# Designing a minibinder against hydantoin racemase

The binder covers a mostly polar patch of hydantoin racemase from Pseudomonadota, where loops and the end of a strand lie among helices bearing both acidic and basic side chains.

Target sequence: MRIWYQLVSSETGMANFLRATQALCDGAALPGTKVEVRGTQQGALGDQFRLFWNYDVREIIDNALAIRQQGGYDAFVLANSLDPALVELREILDIPVVSFMEVCCFHACTMGERFGLVVPNEKMVPRYREIPIGYGLRDRLASVEYIEFSNIRGFDAVFTDTRAGDDCVEQILAASRKSIERGAEVVIPAGPSSTLLAQRGIFEVDGVPLLDCYRLLLKATEMVVAMKEMTGVHVSRKLLYQAPPEEYVRKVAEVRNIDALRSR

The starting minibinder has 88 residues: MDVYNPTEEEKDLLDDVGQALLRARREARAAGDDSSDAEIFEAVYEEAAEEAGMDPGEVSAKDFARKMLSSPELTSYNMYQYARNALR

Modelled complex:
């Protein structure tokens, strides 16, 4: 199968993160699965402020619409821990759309009663809390803890600078212990933190699992694609993910001047 | 260094200073220091800059903080908030 694996991070600004994530996926993919780990042009720039996040979401939607027009992919993976455009893309794409936090939260619920999140910065804590609550998992969420990084370039350096990597691991483990004190039996390290832990072979702290989020997301995607091949279905089209008819899409795209939708 | 027009290598150095400043604040808080961000920033800047390999005499604490606030490609929320509080 062929998987488009979409990160929000800039392809140039976080190239080490993309490369590290590509390597994890290549090592974990089933024979015959090809994973293409891709980023964005200006992703994550200013995204601690919700206004600028919308521009990242716009670029991810544009990439998905281009993939829809091309064809040839068996799944589109939203590999960002904020699950950008999940509902929107499930409406319009005819291939499985699988997302980081949906997969990680529901899988964590199979491993323990409560899970904690370790997230990239304090400003984003409220937004990260909203996601599992929106999935109906309020009573399964122990806490949302954060790590501190100066900027995107400094965060990308953790994959190549041993000292920066050691400091990051130390922060992730400290935040995880705080969540464990607050009742977490599983910890979800959101974003580049998960890739770093996986590279370092660190999957638990104080006897509590730390999720390998990107390989889990890949394996969940392979499972969803396999089930679609067997059953012909992957999402319900009854209401939430009801797809618009092609003629409706073309007419709206004409009025709104959305080139990627005009000629399908 | 011209902190307002850094080369790519100088941006990496500014990143290292930012990381050292955040680590020093975490260590101070863990040791029970409940001073303001502005007070901690001022107290730790010189050592943090030197640890990262930057001459604090070339880039003052105030100029570093101003650069962080004006350079979204060099700041995330953590360093942004710390720099903002350092200038209060």
């Amino acid at each position: 199968m062929r998987i488009w694996y979409q990160l929000v991070s800039s392809e140039t600004g976080m190239a080490n993160f993309l490369r590290a994530t590509q390597a994890l996926c290549d090592g974990a993919a089933l024979p015959g699965t090809k994973v293409e780990v891709r980023g964005t042009q200006q992703g994550a720039l200013g995204d601690q402020f919700r206004l600028f996040w919308n521009y990242d979401v716009r670029e991810i939607i544009d990439n998905a619409l281009a993939i829809r027009q091309q064809g040839g992919y068996d799944a589109f993976v939203l590999a960002n821990s904020l699950d950008p455009a999940l509902v929107e893309l499930r409406e319009i794409l005819d291939i499985p759309v699988v997302s980081f936090m949906e997969v990680c939260c529901f899988h964590a619920c199979t491993m323990g009663e409560r899970f904690g999140l370790v997230v990239p910065n304090e400003k984003m804590v409220p937004r990260y809390r909203e996601i599992p609550i929106g999935y109906g998992l309020r009573d399964r969420l122990a806490s949302v803890e954060y790590i501190e990084f100066s900027n995107i370039r400094g965060f990308d350096a953790v994959f190549t600078d041993t000292r920066a990597g050691d400091d990051c691991v130390e922060q992730i483990l400290a935040a995880s212990r705080k969540s464990i004190e607050r009742g977490a039996e599983v910890v979800i390290p959101a974003g580049p933190s998960s890739t770093l832990l996986a590279q370092r072979g660190i999957f638990e702290v104080d006897g509590v699992p730390l999720l390998d989020c990107y390989r889990l997301l890949l394996k969940a995607t392979e499972m969803v694609v396999a089930m679609k091949e067997m059953t012909g279905v992957h999402v319900s089209r009854k209401l939430l993910y009801q797809a618009p008819p092609e003629e409706y899409v073309r007419k709206v795209a004409e009025v709104r001047n959305i080139d990627a939708l005009r000629s399908r | 260094m011209d902190v307002y027009n850094p080369t790519e290598e100088e941006k990496d150095l500014l990143d290292d200073v930012g990381q050292a400043l955040l680590r020093a604040r975490r260590e101070a808080r863990a040791a029970g220091d409940d001073s303001s961000d502005a007070e901690i920033f001022e107290a730790v800047y010189e050592e943090a800059a030197e640890e990262a390999g930057m001459d604090p005499g070339e880039v003052s604490a105030k100029d570093f903080a101003r650069k962080m606030l004006s350079s979204p490609e060099l700041t995330s929320y953590n360093m942004y908030q710390y720099a903002r509080n350092a200038l209060r």

All structures and outcomes here come from a predictive model, not from measurement, and real binding may differ. Each trial modifies the best design so far and is compared with it.

## Trial 1

What does valine in place of Asn78, in the binder's fourth helix, do?

Computed binding goes down sharply. Asn78 rests against the target's Glu148, whereas the variant cannot be placed reliably on the target. A branched, nonpolar side chain may suit these polar surroundings poorly. Asn78 stays.

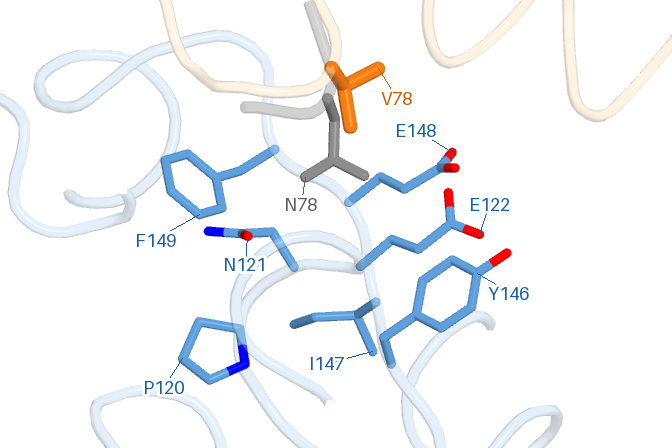
Valine in place of Asn78 near Glu122 and Glu148, with the old side chain gray, the new one orange and target residues blue. Only one of the repeated predictions is pictured each time, with dashes for its possible hydrogen bonds; only those that persist from model to model count as bonds in the text.

## Trial 2

How does arginine in place of Glu73, in a binder loop, fare?

It is predicted to be damaging. Glu73 only grazes the target's Leu45, Asn151 and Arg153, and with arginine the binding arrangement becomes uncertain. Repulsion from Arg153 is possible, but such faint contacts explain little. Glu73 is kept.

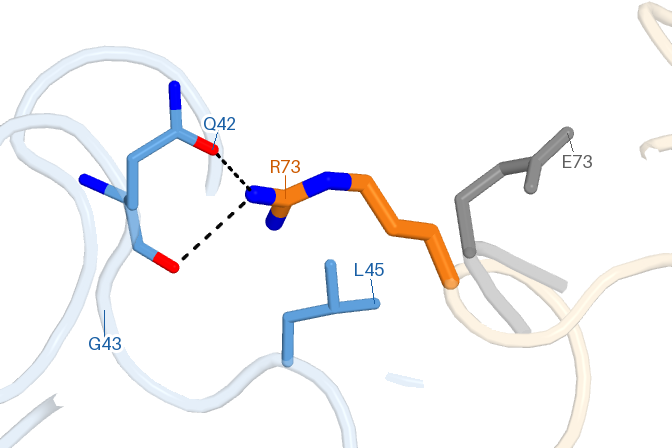
Arginine in place of Glu73, with the target's Gln42, Gly43 and Leu45.

## Trial 3

What follows from phenylalanine in place of Gln19, in the binder's first helix?

The result is a predicted gain. Gln19 lies against the target's Phe149 and hydrogen-bonds to Ser150, including its backbone. The ring instead leans on Arg163 and Asp167, and this new packing may make up for the lost bonds. Phe19 is carried forward.

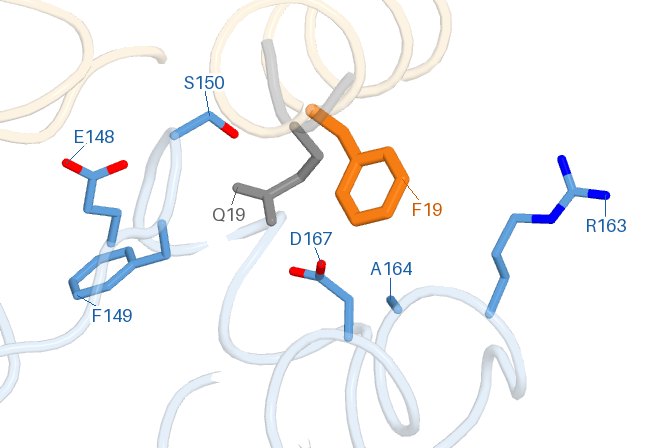
Phenylalanine in place of Gln19, with the target's Phe149, Ser150, Arg163 and Asp167.

## Trial 4

What happens with glutamate in place of the binder's Asn78?

A large predicted loss follows. Asparagine sits against the target's Glu148, and with glutamate no dependable complex emerges. The added acid may repel Glu148 and nearby Glu122. Taken with the valine result, this suggests a site that prefers a small, neutral, polar side chain. Asn78 remains.

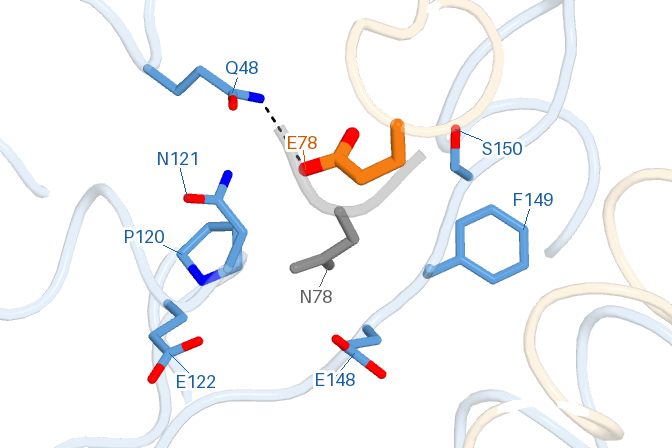
Glutamate in place of Asn78, with the target's Glu122 and Glu148.

## Trial 5

What is the effect of alanine in place of Asp15, in the binder's first helix?

Computed binding goes down. Asp15 hydrogen-bonds to the target's Asn151 and forms a salt bridge with Arg153, while alanine merely brushes Ser150, Asn151 and Gly154. The binder's Asn78 gains a hydrogen bond to Glu148, apparently too little to offset the missing polar group. Asp15 is retained.

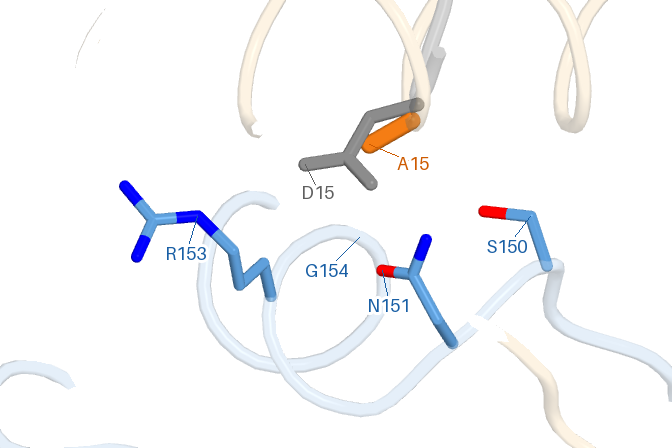
Alanine in place of Asp15, with the target's Ser150, Asn151, Arg153 and Gly154.

## Trial 6

How does the design respond to threonine in place of the binder's Phe19?

This replacement is predicted to be damaging. The ring reaches the target's Arg163 and Asp167, but threonine makes no lasting contact, probably because it is too short. The binder's Arg23 also loses its salt bridge to Glu170. The design keeps Phe19.

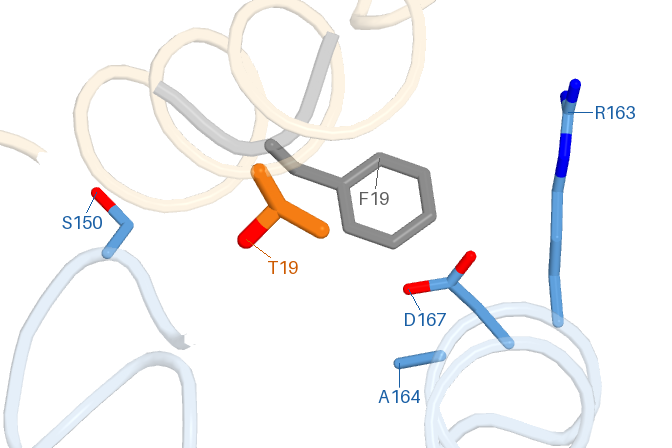
Threonine in place of Phe19, with the target's Ser150, Arg163 and Asp167.

## Trial 7

What comes of glutamate in place of Lys11, in the binder's first helix?

It brings a predicted loss. Both side chains only skim the target's Arg153, but in the variant the binder's Glu8 and Asp12 lose their salt bridges to that arginine. Another acid may unsettle this already acidic stretch, though the cause is uncertain. Lys11 stays.

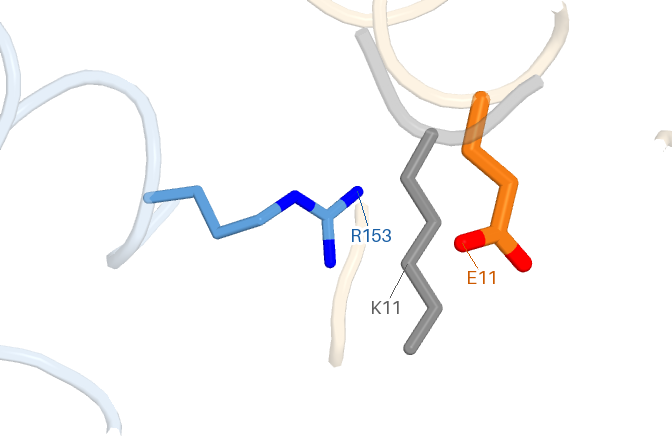
Glutamate in place of Lys11, with the target's Arg153.

## Trial 8

What do serine in place of Gly18, in the binder's first helix, and arginine in place of its loop residue Glu73 do together?

Computed binding falls. Serine, like glycine, is only marginally in contact with the target's Ser150. Arg73 settles against Leu45, whereas Glu73 lightly brushes Leu45, Asn151 and Ile152. These contacts do not explain the loss. Arginine was also unfavorable alone, in an earlier design, but serine's share is unknown. Neither is kept.

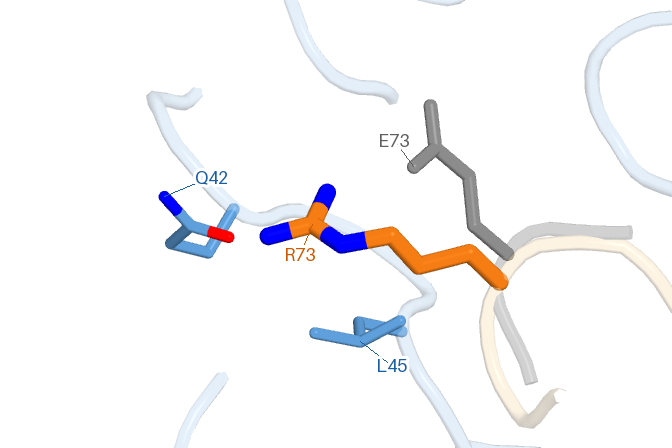
Arginine in place of Glu73, with the target's Gln42 and Leu45.

## Trial 9

How does tyrosine in place of Arg26, in the binder's first helix, turn out?

The predicted loss is large. Arg26 forms a salt bridge with the target's Asp167 and lies against Gln171. Tyrosine preserves the Gln171 contact but has no charge for the bridge, which likely accounts for the drop. A new contact between the binder's Tyr77 and Asn121 does not rescue it. Arg26 remains.

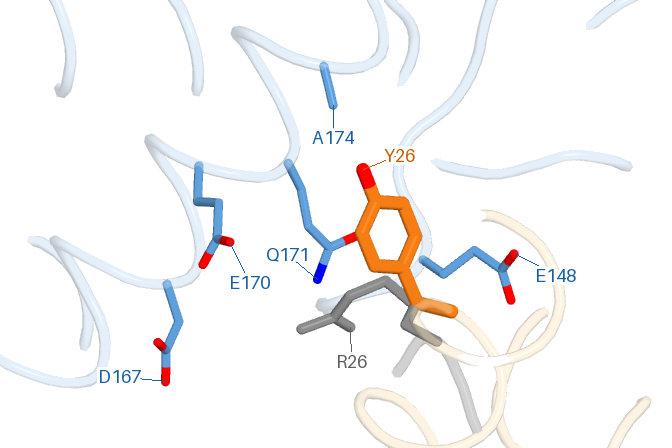
Tyrosine in place of Arg26, with the target's Glu148, Asp167, Glu170 and Gln171.

## Trial 10

What does threonine in place of the binder's Arg26 do?

It is predicted to be severely damaging. Arginine engages the target's Asp167 and Gln171, while the variant has no trustworthy placement. Threonine lacks both the charge and the reach that this acidic area seems to require. Arg26 is kept.

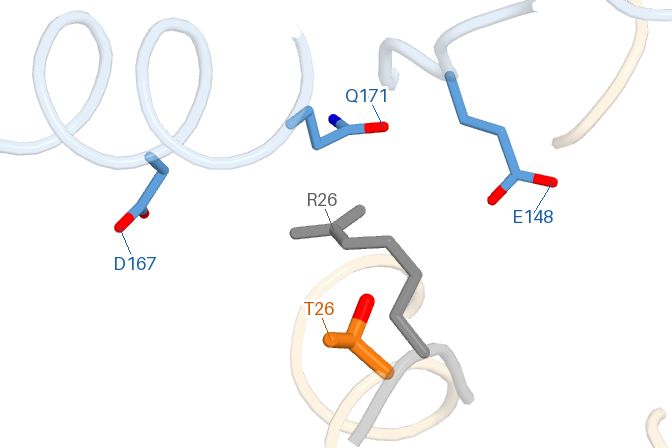
Threonine in place of Arg26, with the target's Glu148, Asp167 and Gln171.

## Trial 11

What results from arginine in place of Tyr77, in the binder's fourth helix?

Computed binding drops steeply. Tyr77 nestles against the target's Gln48, Phe49 and Lys123, and with arginine the model cannot settle on a complex. A flexible, positive side chain is plausibly a poor substitute for a flat ring, especially near a lysine. Tyr77 stays.

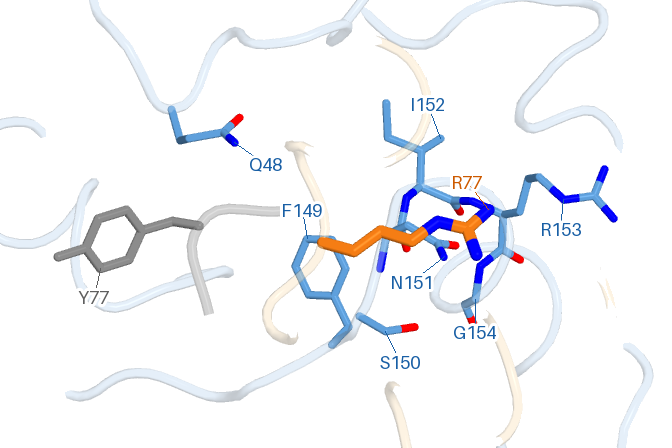
Arginine in place of Tyr77, laid onto the earlier design's pose, with the target's Gln48, Phe149, Ser150 and Arg153.

## Trial 12

How does histidine in place of the binder's Arg26 fare?

The outcome is a large predicted loss, and the variant's position on the target is uncertain. Histidine is shorter than arginine and mostly uncharged at neutral pH, so it is unlikely to reproduce the bridge to the target's Asp167. Like tyrosine and threonine, it points to a need for a long, positive side chain. Arg26 is retained.

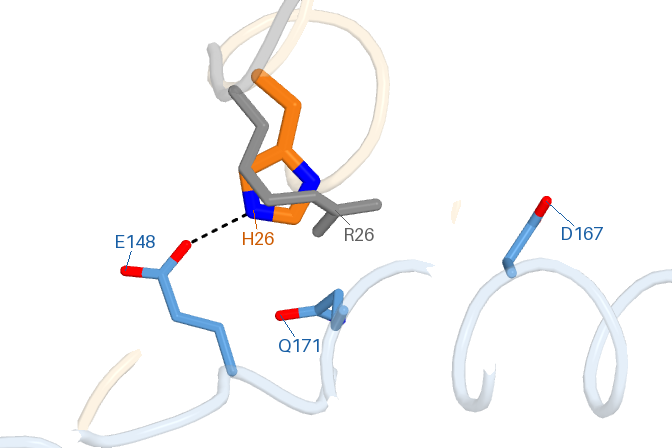
Histidine in place of Arg26, with the target's Glu148, Asp167 and Gln171.

## Trial 13

What happens with glutamine in place of Val59, in a binder loop, and glutamate in place of Tyr80, in its fourth helix?

Together they are predicted to be highly damaging, leaving no reliable binding arrangement. Val59 has no persistent target contact, whereas Tyr80 lies against the target's Phe49. Losing that aromatic pairing is a plausible cause, but the change at 59 could also disturb the binder's fold, and neither is tested alone. Both are dropped.

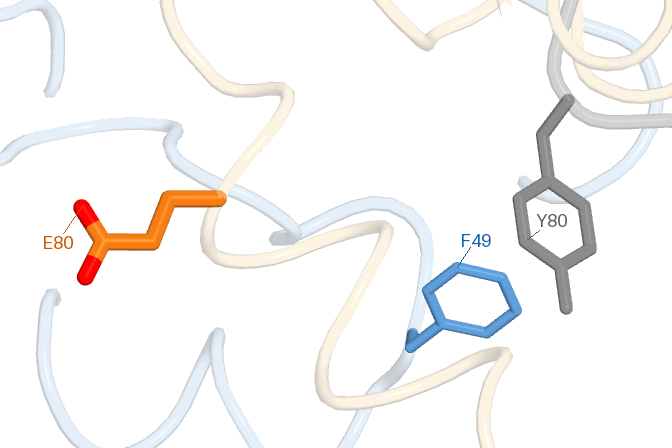
Glutamate in place of Tyr80, laid onto the earlier design's pose, with the target's Phe49.

## Trial 14

What is the effect of lysine in place of Asp12, in the binder's first helix?

It is predicted to be tolerated, with binding about unchanged. Asp12 forms a salt bridge with the target's Arg153, while lysine just grazes Asp161, and the binder's Glu8 loses its bridge too. Possibly in compensation, the binder's Asp15 now rests on Arg153, Arg26 rests on Glu148, and Asn78 hydrogen-bonds to Glu148. The lost bridges thus seem dispensable, so they may not fully explain trial 7. The best design so far keeps Asp12.

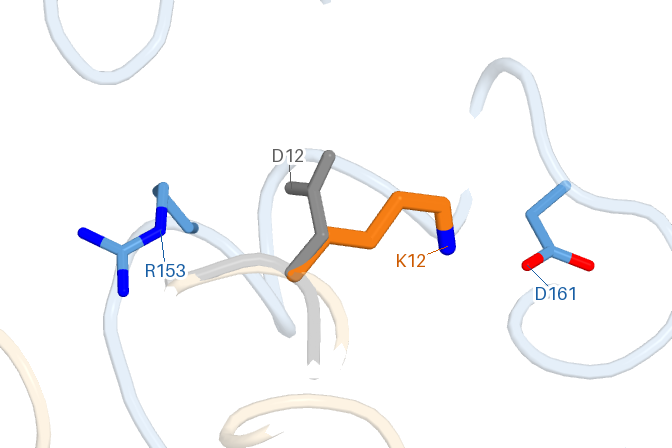
Lysine in place of Asp12, with the target's Arg153 and Asp161.

## Trial 15

What do threonine in place of Asp15, in the binder's first helix, and proline in place of its loop residue Thr75 do together?

Computed binding goes up. Thr15 gives up the salt bridge to the target's Arg153 but retains the hydrogen bond to Asn151, adds a backbone hydrogen bond with Ser150, and fits against Asn151 and Arg153. Pro75, like Thr75, only skims Gln48, Ser150 and Asn151, though it may stiffen the loop.

Elsewhere, the binder's Glu51 gains a salt bridge with Arg163 and Glu73 leans on Arg153, while Phe19 leaves Arg163 and Ser76 loses a hydrogen bond to the Phe149 backbone. Neither replacement can be credited alone, and both are carried forward.

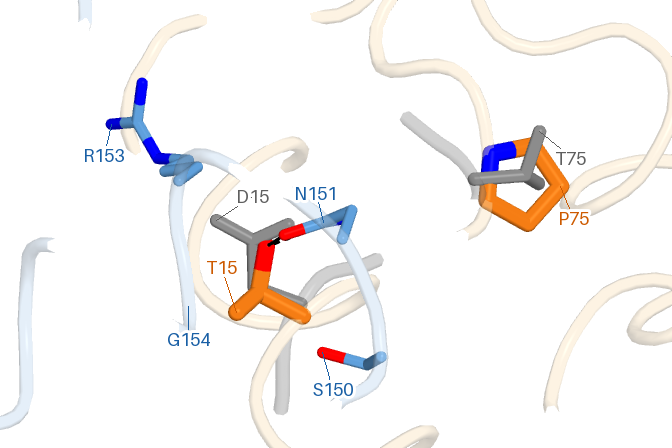
Threonine in place of Asp15 and proline in place of Thr75, with the target's Ser150, Asn151, Arg153 and Gly154.

## Trial 16

What follows from glutamine in place of the binder's Phe19?

It is predicted to be advantageous. In this design the ring lies against the target's Phe149 and Gly154. Glutamine fits against Phe149 and Ser150 and restores the hydrogen bonds to Ser150, although the binder's Glu73 loses its contact with Arg153. This reverses trial 3, perhaps because the ring no longer reaches Arg163 once Thr15 and Pro75 are present. Gln19 is kept.

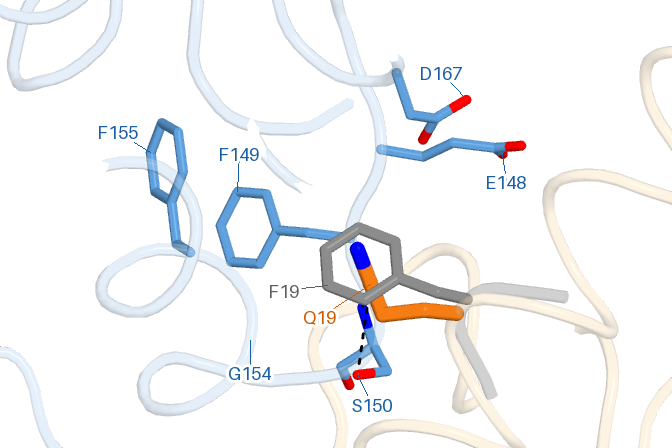
Glutamine in place of Phe19, with the target's Phe149, Ser150 and Gly154.

## What the predictions favor

The best design overall comes from trial 16 and differs from the start only by Thr15 and Pro75. Its computed binding is far better, and its interface is modelled with confidence.

Final sequence: MDVYNPTEEEKDLLTDVGQALLRARREARAAGDDSSDAEIFEAVYEEAAEEAGMDPGEVSAKDFARKMLSSPELPSYNMYQYARNALR

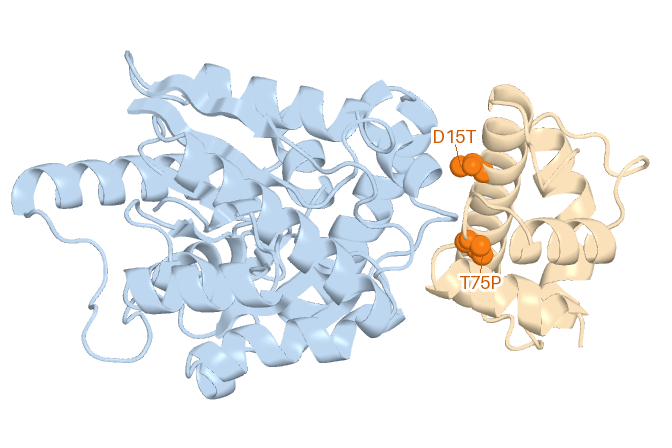
The whole final complex, with the target pale blue, the binder pale orange and side chains that differ from the start as orange spheres.

The predictions favor a binder that grips the target's stretch from Glu148 to Arg153 with its first helix, fourth helix and the loop before the latter. Binder position 26 needs a long, positive side chain, arginine, facing Glu148 and Asp167, with Arg23 and Arg25 also bridging to target acids. Position 78 suits neutral, polar asparagine between Glu122 and Glu148. Tyrosine is favored at 77 and, less certainly, at 80.

Position 15 appears to need a hydrogen-bonding partner for Asn151, best supplied by threonine alongside Pro75. Position 19 needs reach, with glutamine preferred over phenylalanine in that setting, while position 12 tolerates a charge reversal. The predictions argue against uncharged residues at 26, valine or glutamate at 78, arginine at 73 or 77, glutamate at 11, alanine at 15 and threonine at 19.